# Mutations in a minibinder against Vibrio acylphosphatase

Target, an acylphosphatase from Vibrio: MDRSHRIFLVTGHVQCVGFRYSTRIRAMDLDLTGYAKNLNNGDVEVLAVGNSANIEKLHTWLHKGPDTAIVERVAEQDAAGIKIDDTNSRYFQVL

Starting binder: SEGTRLFKALIELIKEYVFKTIEEALEALIKKYGGKETPKELLEKMPADFWEDIQYNIEMRKNQ

Modelled complex:
């Protein structure tokens, strides 16, 4: 099974523009779980859990996002500190 | 998606007009585009995080 989890930091005009909602829709279409979370510095943190190829499809989409967002950078973060639990393995949350 | 298109349409209206509430913005949307759904039905159709982002835009517009 080629399941994994990856975490992305999305920078730009990405909060309050429907980015987390659109990310959830895209993730659900790709059978991914995890979350899209607003950070206090204005970034959005995205955890994607599931099939590795589908995570890469989400990763590619994150560079564009919805038309209402302006994505400036997507940086992959070290996922070692993220615990996969019942919630982030079953749902894609907006936080 | 349908939700993404709805979000974009509402943001465009909020850029042009000042609304007091989400319901007021939805009434304007329905009037402009002729949709069959009521404001209540649209509110129930989208999750709370969708409306949180719309509410933020309504508030920011009021402060312009």

Every structure and outcome here is computed, and none has been measured.

## Design 1: Leu29Ile

Problem: Relative to the reference (the best design so far, initially the starting binder), is Leu29Ile a predicted gain, a loss or neutral for binding?

Solution: A large loss, so the reference stays. Leu29, in the binder's helix 2, has no lasting contact with the target, yet the variant cannot be placed reliably on it. The contacts do not explain this, though a β-branched isoleucine may disturb the binder's own fold.

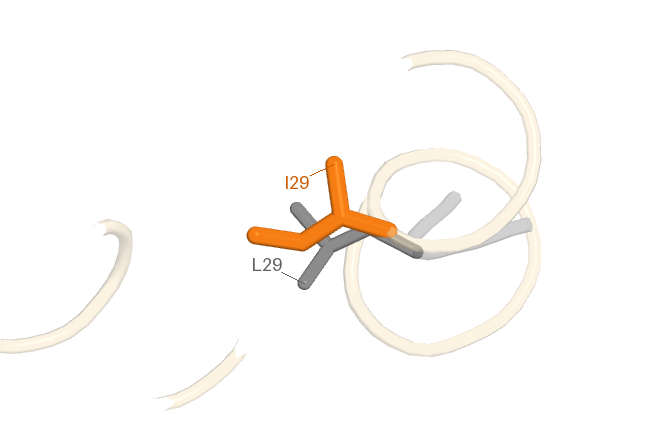
Leu29Ile overlaid on the reference pose, with the old side chain gray and the new one orange; target residues, blue in close-ups, are too distant to appear. Throughout, dashed lines are the polar contacts of just the one model drawn; the text goes by what most predictions agree on, which may be fewer bonds.

## Design 2: Asp53Asn

Problem: What is the call on Asp53Asn: keep, cut or indifferent?

Solution: Cut; predicted binding worsens sharply. Asp53, in the binder's helix 4, touches target Cys16, hydrogen-bonds to the Gly18 backbone and forms a salt bridge with Arg20. With asparagine, no dependable binding mode emerges. The two side chains are similar in size, which suggests that the negative charge matters.

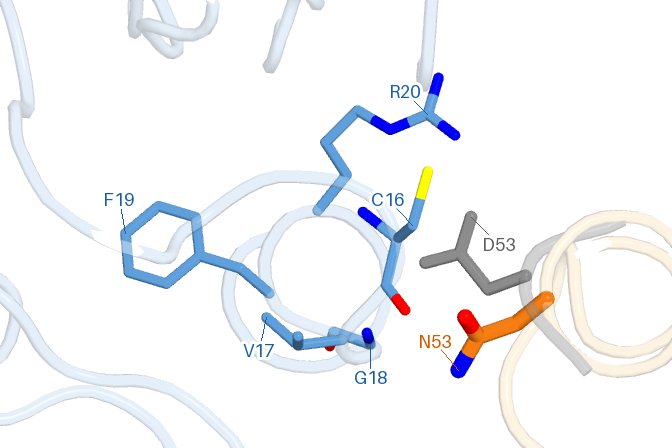
Asp53Asn overlaid on the reference pose, beside target Cys16, Gly18 and Arg20.

## Design 3: Asp53Ile

Problem: Is the Asp53Ile variant expected to hold onto the target as well as the reference?

Solution: No, far less well, and it is dropped. Its placement on the target is uncertain. Isoleucine's hydrocarbon side chain can neither pair with target Arg20 nor hydrogen-bond to the Gly18 backbone, and hydrophobic bulk near Cys16 is apparently no substitute.

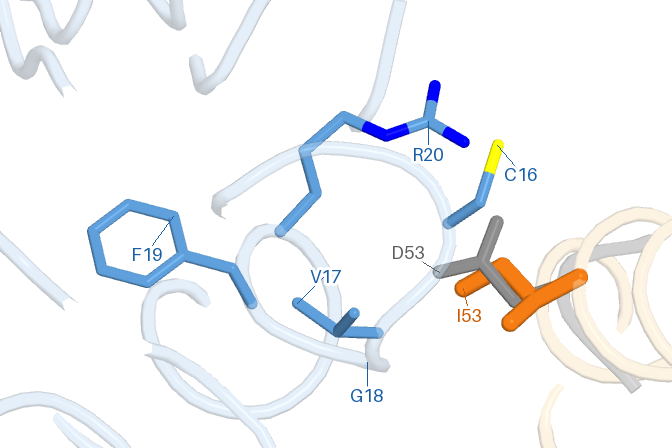
Asp53Ile overlaid on the reference pose, with target residues Cys16 through Arg20.

## Design 4: Met46Leu

Problem: Would the binder bind better or worse after Met46Leu?

Solution: Much worse, by prediction, so the reference stands. Met46 lies in a binder loop and rests against target Tyr21, while the leucine variant finds no convincing fit. Leucine is also hydrophobic, but its shorter, branched side chain may meet the ring poorly.

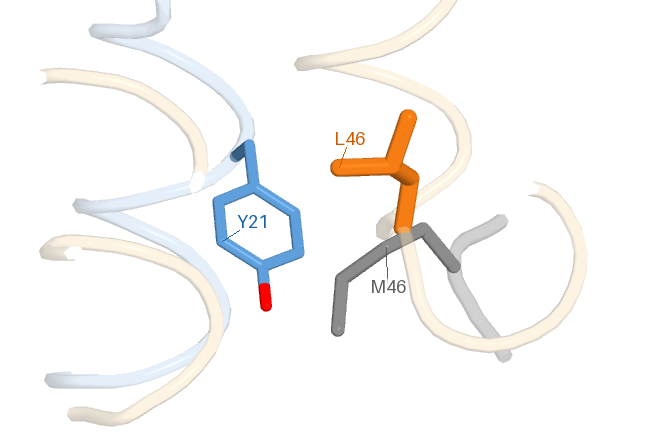
Met46Leu overlaid on the reference pose, next to target Tyr21.

## Design 5: Phe7Val

Problem: Is the Phe7Val variant predicted to bind the target more strongly?

Solution: No, far more weakly, and it is set aside. Phe7, in the binder's helix 1, covers the target loop residues Val17, Gly18 and Thr68. Valine yields no reliable complex. It is probably too small to span this patch, and it is generally less at home in a helix.

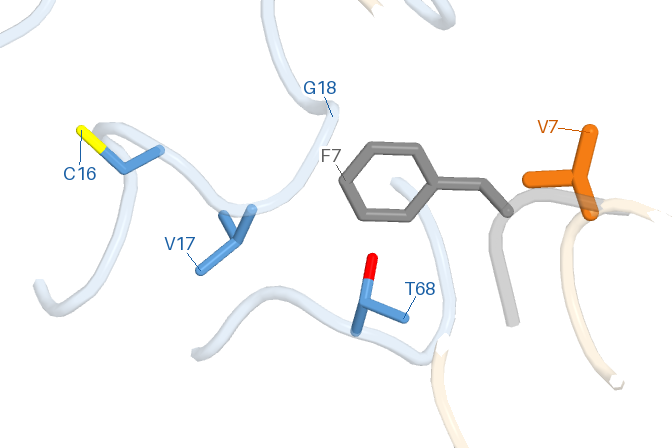
Phe7Val overlaid on the reference pose, near target Val17, Gly18 and Thr68.

## Design 6: Phe7Asn

Problem: Does Phe7Asn count as a gain, a loss or neutral for predicted binding?

Solution: A large loss, so Phe7 stays. The variant has no well-defined position on the target. A small polar amide is likely a poor replacement for the broad nonpolar face that phenylalanine offers target Val17, Gly18 and Thr68.

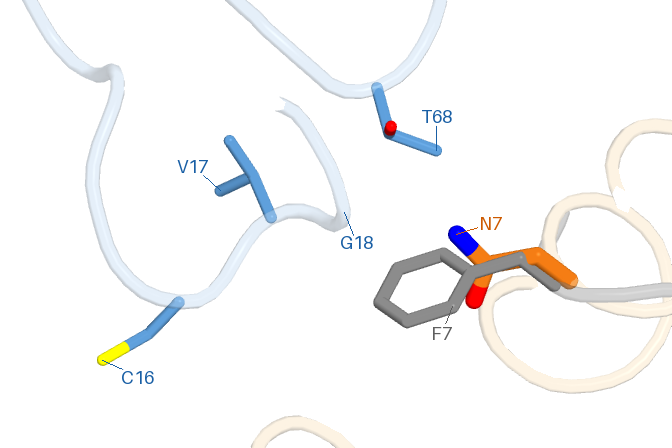
Phe7Asn overlaid on the reference pose, near target Val17, Gly18 and Thr68.

## Design 7: Phe50Tyr

Problem: Keep, cut or indifferent: which fits Phe50Tyr?

Solution: Cut; modelled binding falls steeply. Phe50, in the binder's helix 4, lies against target Tyr21, and with tyrosine the complex becomes uncertain. Only a hydroxyl is added, so the site may lack either room or a hydrogen-bond partner for it.

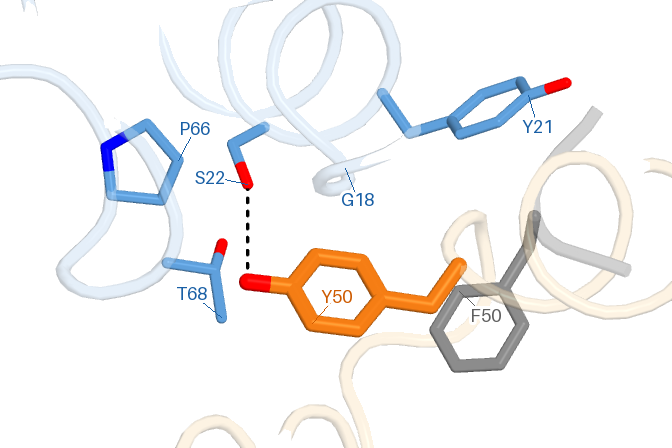
Phe50Tyr among target Gly18, Tyr21, Ser22, Pro66 and Thr68.

## Design 8: Asp49Asn

Problem: Does the Asp49Asn variant hold onto the target as well as the reference?

Solution: No, its predicted hold is much weaker, and it is discarded. Asp49, in the binder's helix 4, forms a salt bridge with target Arg24 and touches Val94. The neutral amide gives no trustworthy arrangement, possibly because it loses the attraction to this positively charged part of the target.

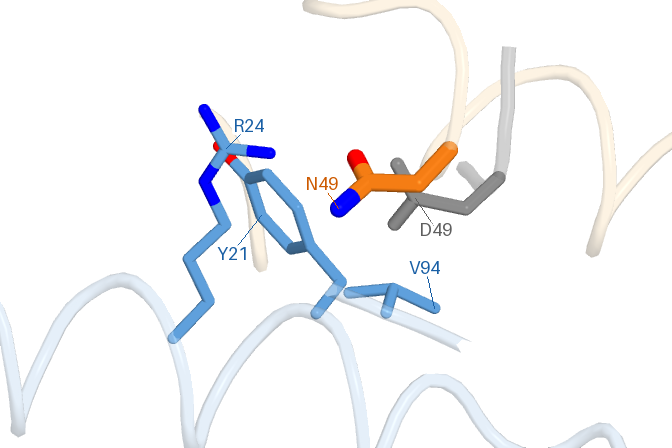
Asp49Asn with target Tyr21, Arg24 and Val94.

## Design 9: Asp53His

Problem: Should binding be better or worse after Asp53His?

Solution: Far worse, as computed, so Asp53 remains. The variant cannot be positioned with any certainty. Histidine is bulkier and carries no negative charge, so it probably cannot reproduce aspartate's links to target Gly18 and Arg20.

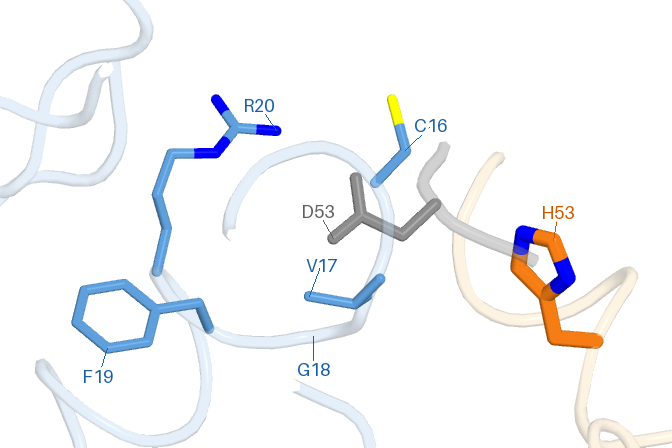
Asp53His overlaid on the reference pose, beside target Cys16, Gly18 and Arg20.

## Design 10: Met46Tyr

Problem: Is the Met46Tyr variant predicted to bind more strongly?

Solution: Yes, much more strongly, and it becomes the reference. Binder Tyr46 meets target Tyr21, as methionine does, but a flat aromatic ring may match that partner better than either methionine or leucine. Elsewhere, binder Thr4 gains a hydrogen bond to target Ser22, so some of the benefit could be indirect.

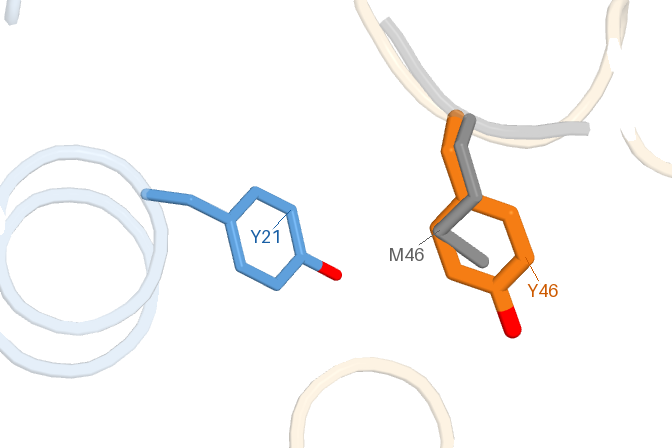
Met46Tyr next to target Tyr21.

## Design 11: Phe50Arg

Problem: On the reference carrying Tyr46, is Phe50Arg a gain, a loss or neutral?

Solution: A large loss in predicted binding, so Phe50 is retained. Arginine replaces the ring that contacts target Tyr21 with a long, charged chain, and no clear binding mode results. Together with Phe50Tyr, this suggests a site that disfavors polar groups.

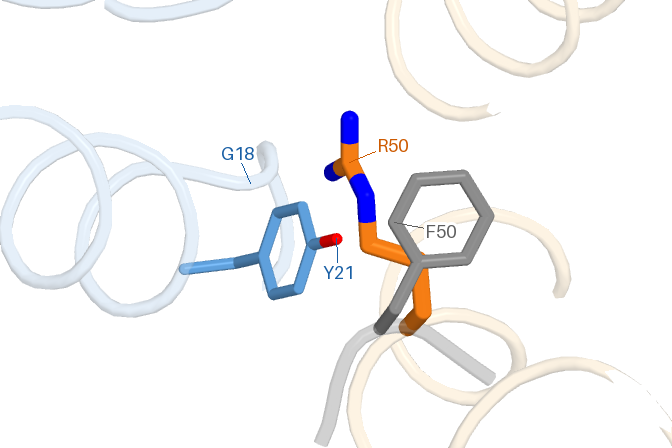
Phe50Arg with target Gly18 and Tyr21.

## Design 12: Asp53Gly

Problem: What is the call on Asp53Gly: keep, cut or indifferent?

Solution: Cut; expected binding is far poorer. Even with binder Tyr46 present, the variant has no reliable placement. Glycine removes the side chain that engages target Cys16, Gly18 and Arg20, and its flexibility may also loosen the binder's helix 4.

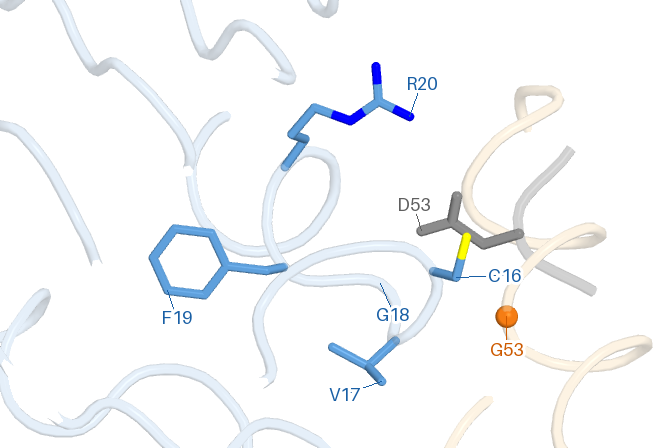
Asp53Gly with target residues Cys16 through Arg20.

## Design 13: Asp49Ser

Problem: Is the Asp49Ser variant expected to hold on as well as the reference?

Solution: No, much less well, so Asp49 stays. Serine keeps the contact with target Val94 but loses the salt bridge to Arg24. Both neutral replacements, serine and asparagine, fare badly, which points to charge as the likely contribution of this position.

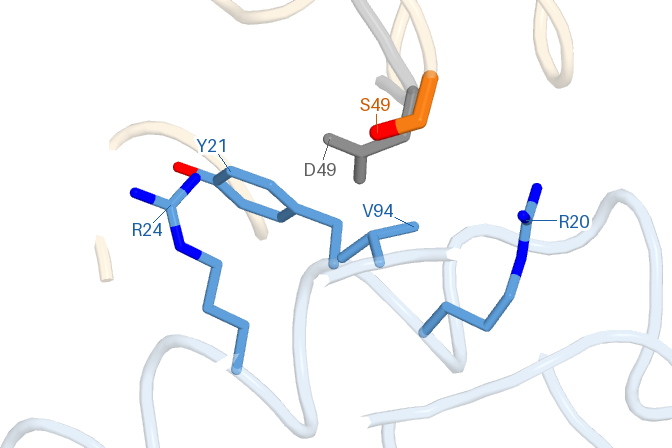
Asp49Ser with target Arg20, Tyr21, Arg24 and Val94.

## Design 14: Gly35Ile

Problem: Would the binder bind better or worse after Gly35Ile?

Solution: Far better, by prediction, and Ile35 joins Tyr46 in the reference. Position 35 sits in a binder loop, where neither residue makes a persistent contact with the target. The contacts therefore leave the gain unexplained. Isoleucine might stiffen the loop or improve packing within the binder.

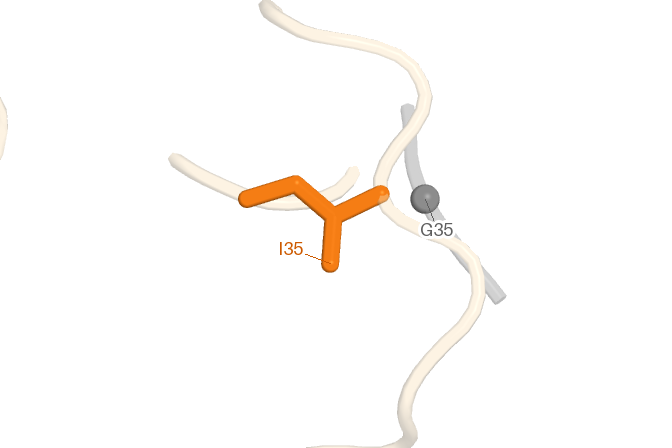
Gly35Ile, with no target residue near enough to be drawn.

## Design 15: Phe7Ile

Problem: Is the Phe7Ile variant predicted to bind more strongly?

Solution: No, far more weakly, and it is not carried forward. Isoleucine keeps the contact with target Gly18 and adds Tyr21, but gives up Val17 and Thr68. Binder Ile11 now touches target Val17, and binder Asp49 regains a salt bridge to target Arg24 that the current reference lacks. These additions apparently cannot make up for the ring's broad coverage of the target loops.

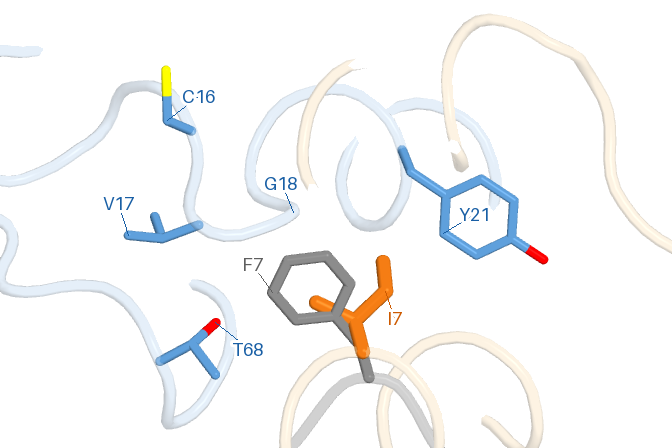
Phe7Ile with target Val17, Gly18, Tyr21 and Thr68.

## Design 16: Thr4Glu

Problem: Is Thr4Glu a gain, a loss or neutral for predicted binding?

Solution: A gain, though smaller than those from Met46Tyr and Gly35Ile, and the variant becomes the reference. Thr4, in the binder's helix 1, hydrogen-bonds to target Ser22. Glutamate preserves that bond and also lies against the serine. Its greater reach may allow a closer fit, and its carboxylate is a good hydrogen-bond acceptor.

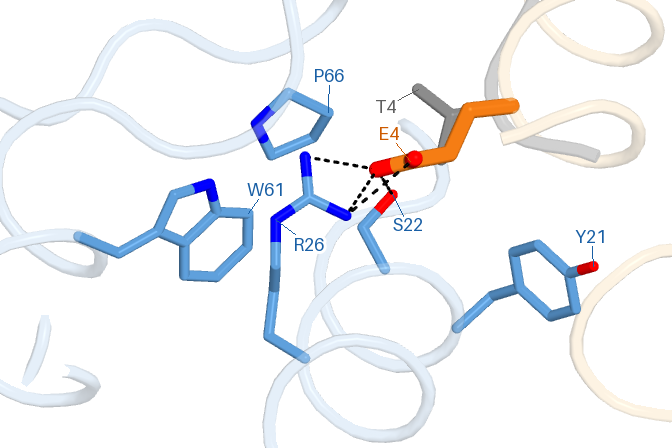
Thr4Glu with target Tyr21, Ser22, Arg26, Trp61 and Pro66.

## Thr4Glu/Gly35Ile/Met46Tyr

The best design of the series combines these three mutations. It ranks far above the starting binder, and its interface is predicted with confidence.

Final binder: SEGERLFKALIELIKEYVFKTIEEALEALIKKYGIKETPKELLEKYPADFWEDIQYNIEMRKNQ

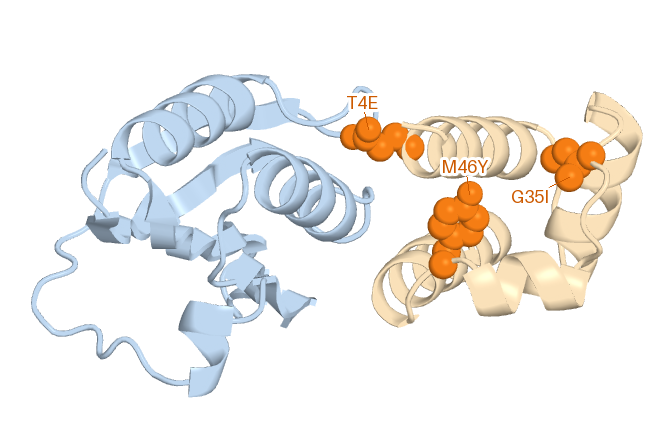
The whole final complex, with the target pale blue, the binder pale orange and the side chains of Thr4Glu/Gly35Ile/Met46Tyr as orange spheres.

## What this target wants from a binder

The predictions favor aromatic side chains at three binder positions. Phe7 covers target Val17, Gly18 and Thr68, while Tyr46 and Phe50, joined by Pro47, gather around target Tyr21.

They also favor acidic residues on helix 4. Binder Asp53 engages target Cys16, the Gly18 backbone and Arg20, and tolerates none of the replacements tried. Binder Asp49 touches target Val94 and outperforms asparagine and serine, although its salt bridge to Arg24 is absent from the final model. On helix 1, glutamate is preferred to threonine at position 4, facing target Ser22. Away from the interface, Leu29 is favored over isoleucine and Ile35 over glycine.

Other modelled contacts are untested by mutation. Binder Lys8 and Glu52 form salt bridges with target Asp67 and Arg20, respectively, while binder Tyr56 rests on target Cys16 and binder Asn57 hydrogen-bonds to that cysteine's backbone.

By these predictions, the binder changes to avoid are removing the charge at 49 or 53, shrinking Phe7, adding polar groups at 50 and placing leucine at 46. Even substitutions that look conservative can carry a large predicted cost.